An antibody Fv against a Bradyrhizobium Spy/CpxP family chaperone

The starting design is an antibody Fv that sits along a helix near the N-terminus of its target, a Spy/CpxP family protein refolding chaperone from Bradyrhizobium. Every structure here is predicted, and every effect on binding comes from a model's assessment of that structure rather than from measurement.

Target: MLHPAGKQKEALDRLGEATAKGVEGLQAACPNDVPLTPVGRLEAMQHRLEAMLQAAKLVEPALDEFYATLSSEQKARFNTLQQRAGS

Starting design: VH: QVQLQQSGGGSVKPGGSLKLSCSASGFPVEFYLMSWVRQTPEKRLEWVASMYLFGITFYPDTVKGRFTISRDTVKNIVYLQMSSLRSEDTAMYYCVRFFGSNRYWGQGTTVTVSS VL: DVLLTQTPLSLPVSLGEQASISCRSSQSLTSDYGNTYLEWYLQKPGQSPKLLIYKASNRASGVPDRFSGSGSGTDFTLKISRVEAEDLGIYYCFQNYDYPLTFGGGTKLEIK

Predicted starting complex, target first:
Amino acid sequence: MLHPAGKQKEALDRLGEATAKGVEGLQAACPNDVPLTPVGRLEAMQHRLEAMLQAAKLVEPALDEFYATLSSEQKARFNTLQQRAGS
Amino acid sequence: QVQLQQSGGGSVKPGGSLKLSCSASGFPVEFYLMSWVRQTPEKRLEWVASMYLFGITFYPDTVKGRFTISRDTVKNIVYLQMSSLRSEDTAMYYCVRFFGSNRYWGQGTTVTVSS
Amino acid sequence: DVLLTQTPLSLPVSLGEQASISCRSSQSLTSDYGNTYLEWYLQKPGQSPKLLIYKASNRASGVPDRFSGSGSGTDFTLKISRVEAEDLGIYYCFQNYDYPLTFGGGTKLEIK
């Protein structure tokens, strides 16, 4: 399917790093304790939403860069990627 | 704390099969480049498989068609299914996580292929 | 495929001496963006390999500053300014630029 070399490999690596950093940020924004008050629960939701926004900001430009390295055939395959049973 | 715990090695005759396991803790395997690297008895290091984002896999020609890297993201385990084993596949097999400037290596598991 | 050739194969040194290990690549490892994808590893007896240097010249976390890497393109050098007993083992260069990913043949550092 993909055989990344050169620019494509670099872009995929940067995408992987951005994705991992985003995941780390989301995990850090998921506290173990649920706040007792309605205001506290809303504040916790706000922190999670902000972490989601920061993850998207990290990943989107890296994904755009990686996608730009794909051939038309690779783009077609990438656009149709779905979860598949077994790999 | 990142840890990689390996299992599943052993001895088989040529043509046999083995499945290696690499249990990861401290990070989710689906978001990192997970690789298998082997060390031959002559102390040569050889990359043999990788799996990355979107389930993308990579293999050198020496093992393509015989080895399959896979993962279970619920159990957080990476596997190497080895089939049609040959004597030159005898090695210590390491599971490795690549991430930026960090490399985390499992403890290694020995695979011996002999008559 | 990218072939990495290390010299010497064996390097006997006395404690406190400088050691120098060469790695030559059959192809340039420097990208259009200026990154050079050459790494150095040390494998101590009975242990898995450990990353020392990435991108030709950057020390990995926790690696003493007596280790330094240099080079670009195809010719690379790892230097140890003052060898200590804990530096014993086999050193490998590795390229992470193009598939298949490949290692050098190794250099065994031995204390005289």

Numbering is sequential along each chain. Binder residues carry the label VH or VL, and unlabelled residues belong to the target.

VH supplies mostly nonpolar contacts. VH F31 and VH Y32 cover T19, A20 and V23, while VH Y52, VH L53 and VH F54 lie over L12, L15, G16 and F78. VL meets a more polar stretch, where VL S31 and VL Y37 hydrogen bond to E10, and VL N96 to K9. Each mutant is built on the best design so far, the incumbent, and compared with it.

The first mutant is VH Y32->H / VH Y52->T / VL N35->R. VH Y32 rests on A20, VH Y52 lies against L12 and G16, and VL N35 grazes E10. Predicted affinity decreases. The model cannot place this mutant reliably, so its contacts are unknown. Shrinking two aromatic side chains may remove useful packing.

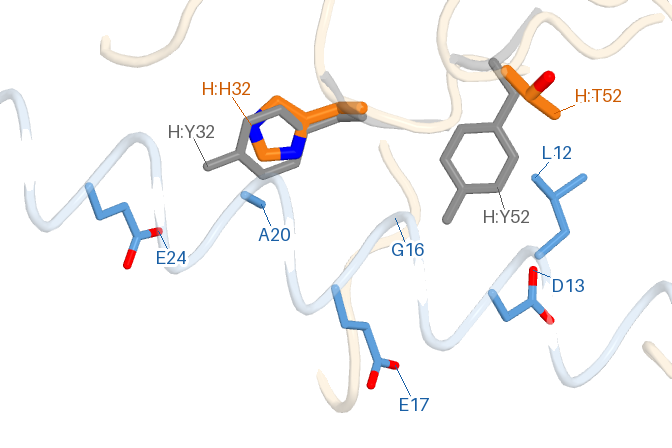
VH Y52->T / VH Y32->H overlaid on the starting pose near L12, G16 and A20, with old side chains gray, new ones orange and target residues blue. Throughout, dashed lines are the polar contacts of just the one model drawn; the discussion ignores those that don't recur across predictions.

In VH P28->Y / VL Y97->L, the original proline brushes V23 and Q27, and the original tyrosine sits against G6. The pair is predicted to weaken binding. With no dependable structure, contacts cannot say which substitution matters.

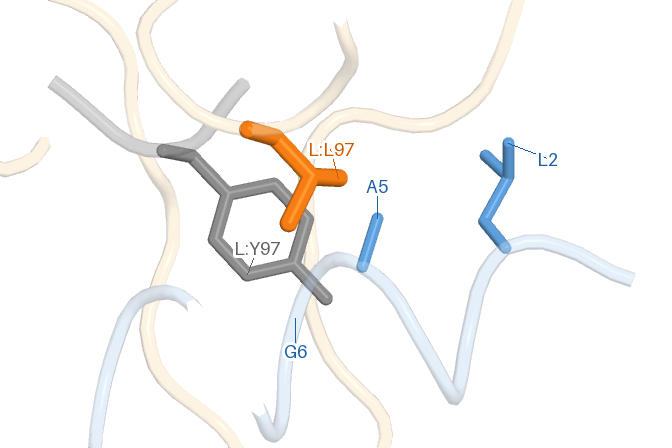
VL Y97->L near target L2, A5 and G6.

VH Y32->N / VH G100->P replaces the ring on A20 and a glycine just within reach of E17. The result is a predicted loss, again with an uncertain pose. Asparagine offers little nonpolar surface and proline restricts the backbone, so either could contribute.

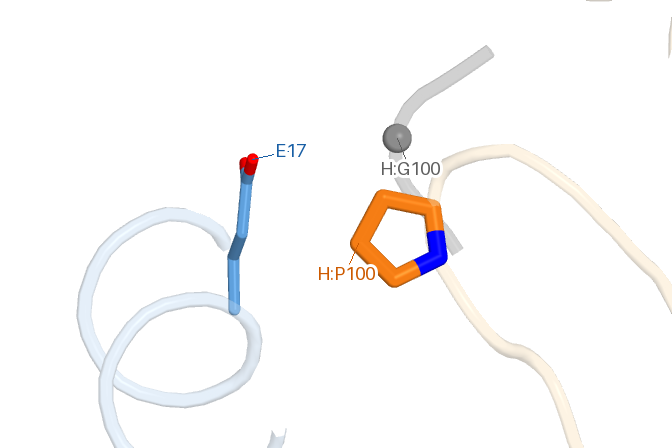
VH G100->P beside target E17.

Next comes VH I56->V / VH G100->L / VL N35->P. The isoleucine contacts L2, while the glycine and asparagine skim E17 and E10. By the model, this mutant is less likely to bind. Its placement is unresolved, though removing a glycine and adding a proline could reshape both loops.

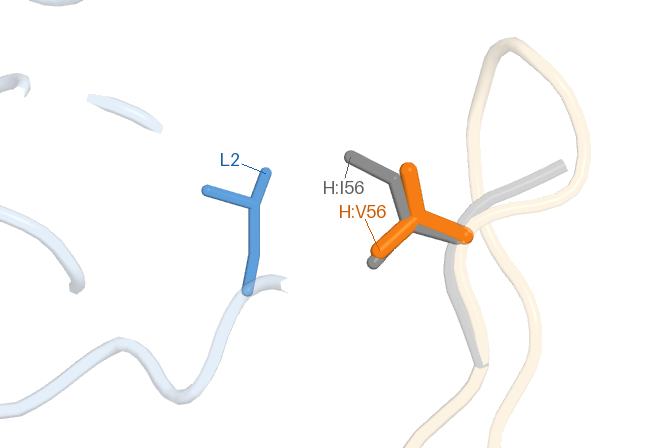
VH I56->V overlaid on the starting pose beside target L2.

VH P28->T / VH Y32->F / VL Y97->Q alters residues lying by V23, A20 and G6, respectively. Predicted affinity is lower, and no trustworthy pose emerges to explain it. Phenylalanine keeps the ring, but the accompanying substitutions prevent us from blaming the missing hydroxyl. The starting design is still the incumbent.

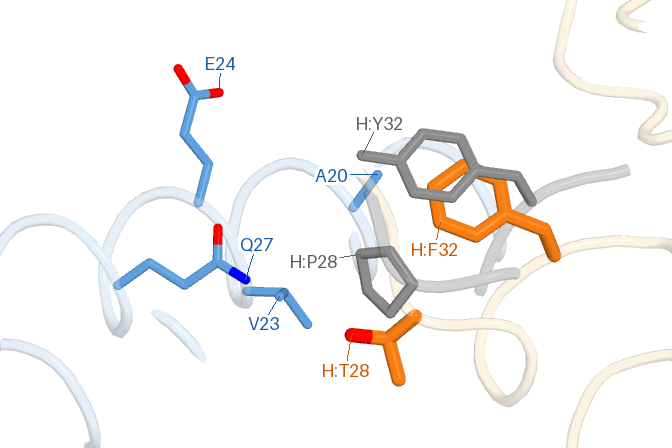
VH Y32->F / VH P28->T near target A20, V23, E24 and Q27.

Consider VL Y33->S / VL P100->T. The tyrosine makes glancing contact with K7, E10, R14 and E65, and the proline has no consistent partner. Predicted affinity increases greatly, and this mutant becomes the incumbent. VL S33 hydrogen bonds to E10, while VL T100 makes no lasting contact. Its neighbour VL Y99 now meets L12 and hydrogen bonds to D13, although VL N96 loses its side-chain bond to K9. Serine may fit beside E10 better than a bulky ring, and removing proline may let the adjacent tyrosine settle. The two effects cannot be separated.

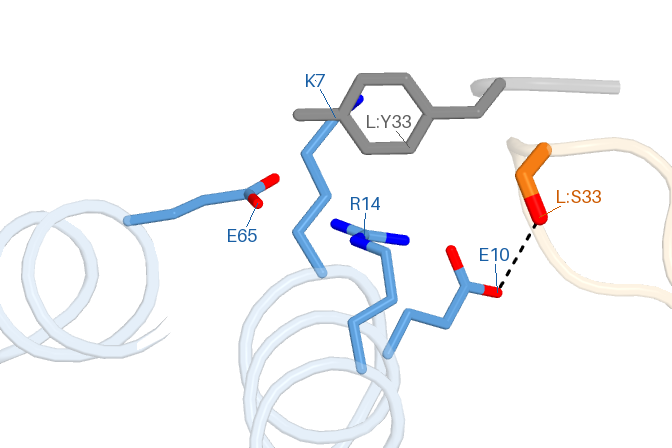
VL Y33->S among target K7, E10, R14 and E65.

VH G55->S / VH F58->L / VL Y97->F changes a glycine with no regular contact, a ring resting on P4 and a tyrosine now grazing K9. Binding is predicted to weaken. VH L58 only brushes H3, and the other two positions gain nothing, so lost packing against P4 is a plausible cause.

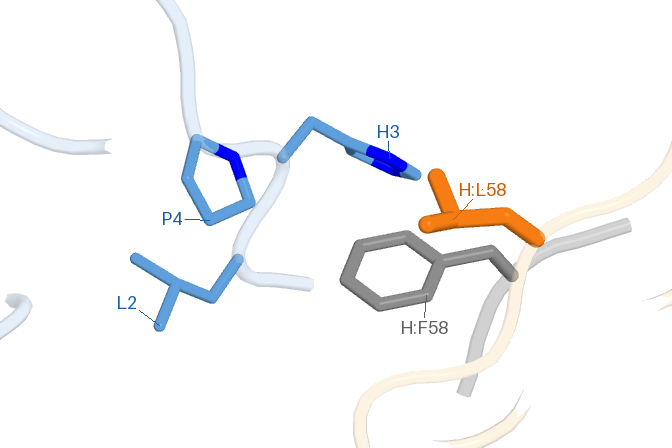
VH F58->L beside target L2, H3 and P4.

In VH Y52->F / VL N35->R, the old tyrosine lies on L12 and the asparagine lightly touches E10. Predicted affinity is about the same, and the incumbent stays. VH F52 covers L12 and G16, and VL R35 forms a salt bridge with E17. Meanwhile VL Y37 switches its hydrogen bond from E10 to D13, and VH F99 trades A20 for D13. The gains and losses may cancel.

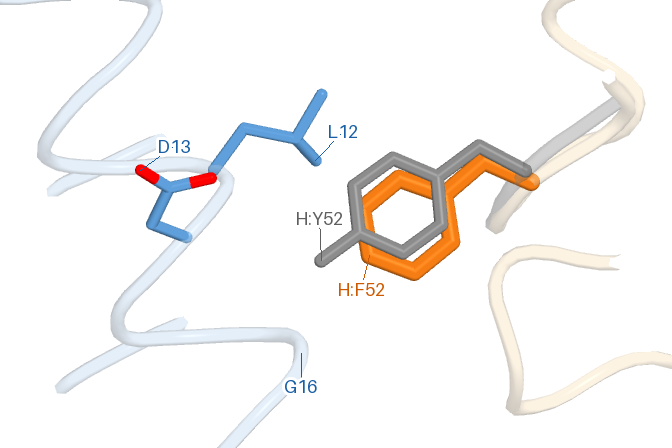
VH Y52->F near target L12, D13 and G16.

Now take VH L53->V / VH G55->K / VL S31->R. The leucine contacts L12 and L15, the glycine has no partner, and the serine hydrogen bonds to E10. This is a predicted gain, and all three substitutions are carried forward. VH V53 fits against L15, G16 and T19. VH K55 reaches the target's C-terminal end, hydrogen bonding to the backbone of L81 and R84. VL R31 bonds to the backbone of G6 and lies along E10. Long side chains can donate hydrogen bonds to carbonyls that short ones cannot reach, which may explain part of the gain.

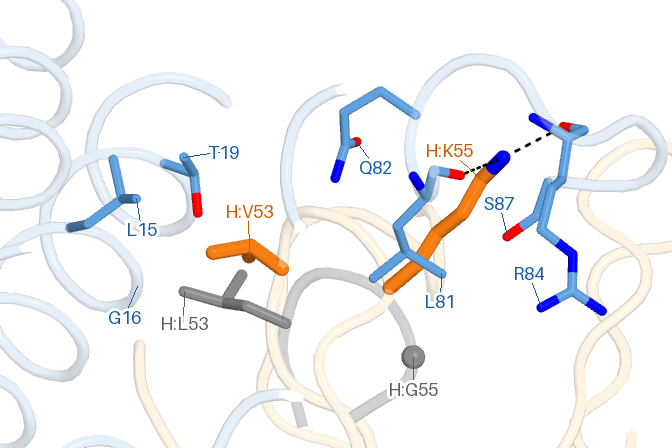
VH L53->V / VH G55->K with target L15, G16, T19, L81 and R84.

VH Y52->H / VH F99->V / VL N96->D replaces a ring on L12, a ring across D13, G16 and E17, and a residue whose backbone bonds to K9. The set is predicted to strengthen binding and becomes the incumbent. VH H52 and VL D96 preserve their predecessors' contacts, while VH V99 merely grazes A20. VL R31 and VL Y37 close against K9, and VL N35 gains a hydrogen bond to E10. Perhaps phenylalanine is poorly matched to the acidic surface, or aspartate complements K9, but neither idea is tested alone.

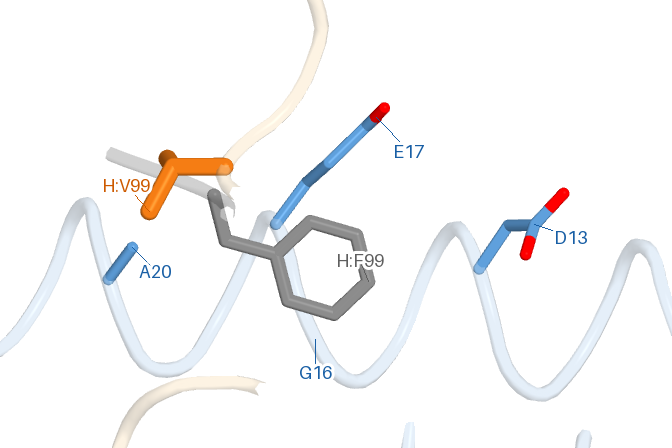
VH F99->V facing target D13, G16, E17 and A20.

In VH P28->L / VL R31->S / VL S33->R, the proline rests on V23, the old arginine spans G6, K9 and E10, and the old serine bonds to E10. Predicted affinity decreases. VH L28 leaves the target, VL S31 bonds only to E10, and VL R33 forms a salt bridge with it. The new charge pair apparently cannot make up for what is lost at V23, G6 and K9.

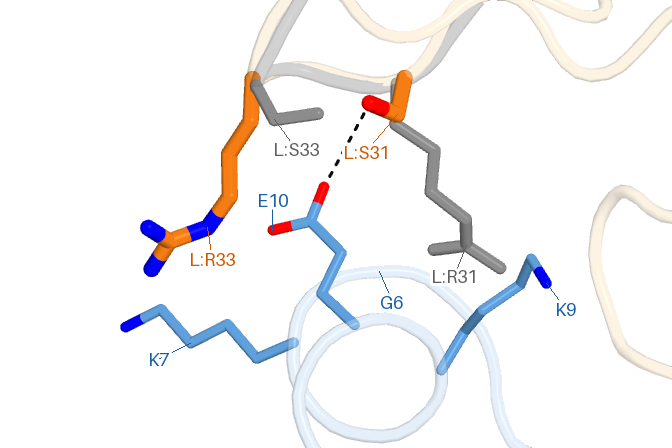
VL R31->S / VL S33->R around target G6, K7, K9 and E10.

VH N102->K / VL A56->V changes two residues with no persistent target contact. Predicted affinity is essentially unchanged, and neither substitution is kept. The new side chains also stay off the target, which probably explains the indifference.

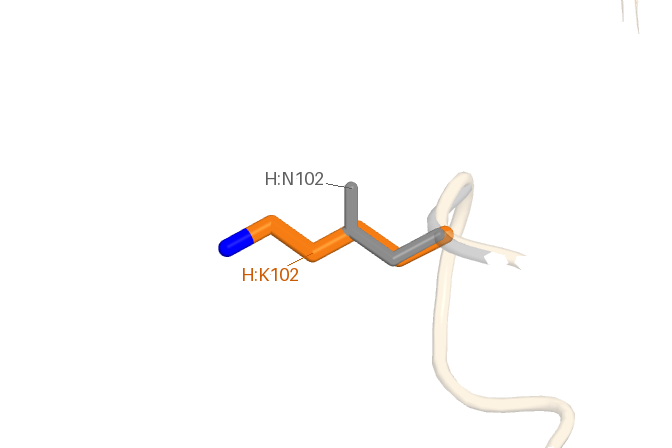
VH N102->K, with no target residue close enough to show.

The mutant VH V53->L / VL R31->S / VL Y37->L replaces the valine on L15, G16 and T19, the arginine bonded to G6, and a tyrosine that lies against K9 and bonds to E10. The predicted loss is large. VH L53 shifts to L12 and L15, VL S31 reaches only E10, and VL L37 scarcely meets K9. Leucine cannot supply tyrosine's hydrogen bond, but the two reversions may share responsibility.

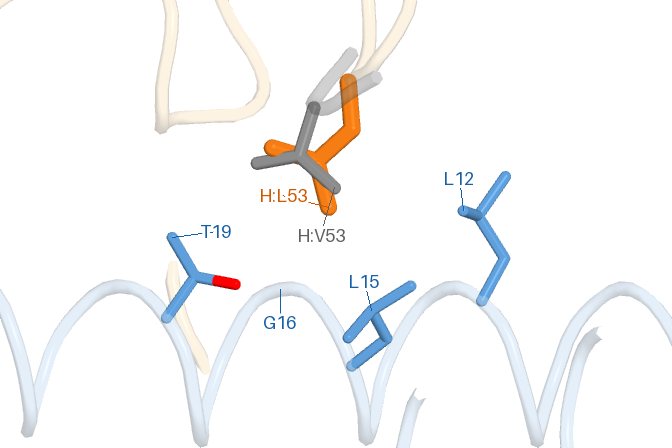
VH V53->L against target L12, L15, G16 and T19.

With VH V99->K / VL N35->Q / VL Y97->I, the outgoing asparagine bonds to E10, while the valine and tyrosine brush A20 and K9. The model rates this mutant less likely to bind. VH K99 only skims D13, without a salt bridge, and VL I97 remains marginal. VL Q35 disengages and VL S33 also loses its bond to E10, suggesting that the polar network there is sensitive to geometry.

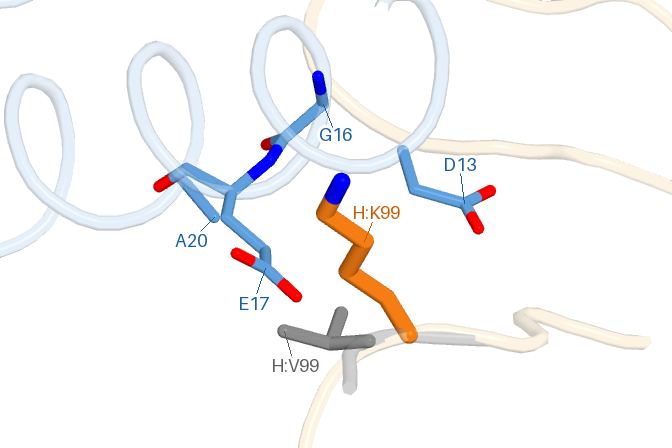
VH V99->K near target D13, G16, E17 and A20.

VH F31->I / VL N35->D replaces a residue that covers V23 and bonds to T19 through its backbone, along with the same asparagine. Predicted affinity is lower. VH I31 contacts T19, A20 and V23, but that backbone bond is gone, and neither VL D35 nor VL S33 bonds to E10. Repulsion between aspartate and glutamate is a likely contributor.

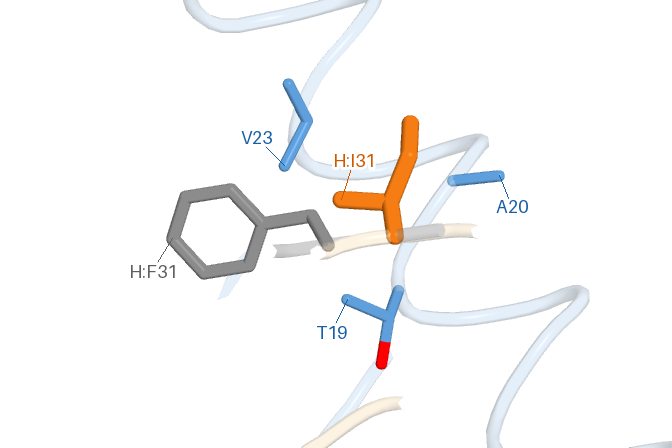
VH F31->I over target T19, A20 and V23.

In VH F31->Q / VH M51->N / VL D98->G, the ring on V23 changes along with residues lightly touching S87 and the stretch from H3 to K9. The combination is predicted to weaken binding. VH Q31 lies on T19 and V23 without the backbone bond, and the other two stay peripheral. VL R31 gains a salt bridge to E10, but it and VL Y37 lose their packing on K9, and VL N35 releases E10. The cause could lie in either chain.

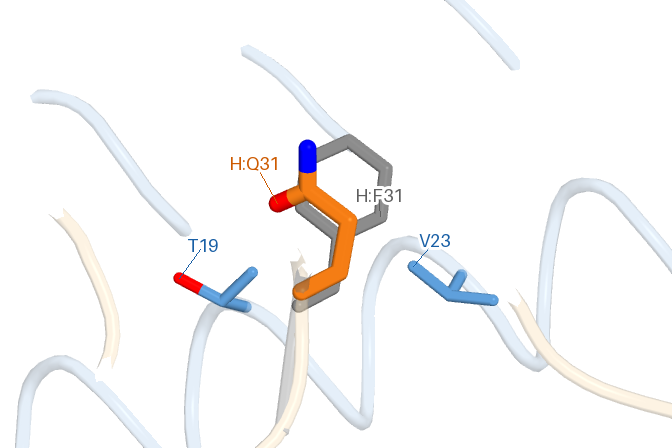
VH F31->Q beside target T19 and V23.

The best design overall carries VH Y52->H / VH L53->V / VH G55->K / VH F99->V and VL S31->R / VL Y33->S / VL N96->D / VL P100->T. Its predicted affinity is much higher than that of the start, and its interface is modelled with confidence.

Final design: VH: QVQLQQSGGGSVKPGGSLKLSCSASGFPVEFYLMSWVRQTPEKRLEWVASMHVFKITFYPDTVKGRFTISRDTVKNIVYLQMSSLRSEDTAMYYCVRFVGSNRYWGQGTTVTVSS VL: DVLLTQTPLSLPVSLGEQASISCRSSQSLTRDSGNTYLEWYLQKPGQSPKLLIYKASNRASGVPDRFSGSGSGTDFTLKISRVEAEDLGIYYCFQDYDYTLTFGGGTKLEIK

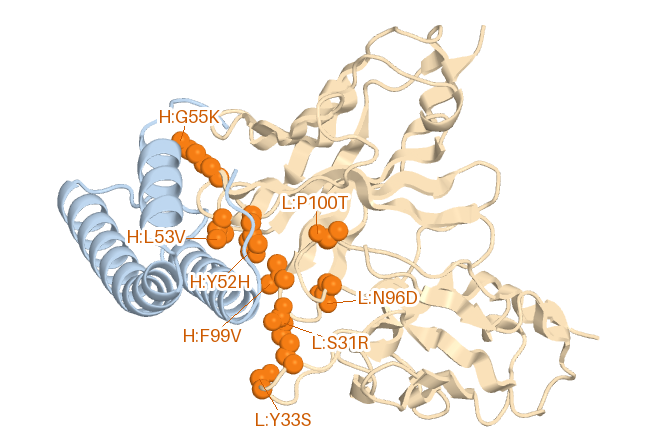
The whole final complex, with the target pale blue, the binder pale orange and side chains that differ from the start as orange spheres.

What does this target want? Every mutant combines substitutions, so preferences at single positions are inferences. On VH, the predictions favor nonpolar coverage: aromatic VH F31 and VH Y32 over A20 and V23, compact VH V53 beside G16, VH F54 and VH I56 against the patch containing L12, L15 and F78, and a ring at VH F58 for P4. VH H52 maintains contact with L12, and the long donor VH K55 extends the interface to the backbone of R84.

On VL, they favor well-placed hydrogen bond donors: VL S33, VL N35 and VL Y37 around E10, VL R31 reaching the backbone of G6, and VL Y99 meeting D13. They disfavor combinations that strip these aromatic contacts, shorten VL R31 or put an acid beside E10. A new salt bridge does not ensure a predicted gain when existing packing and hydrogen bonds are lost along the way.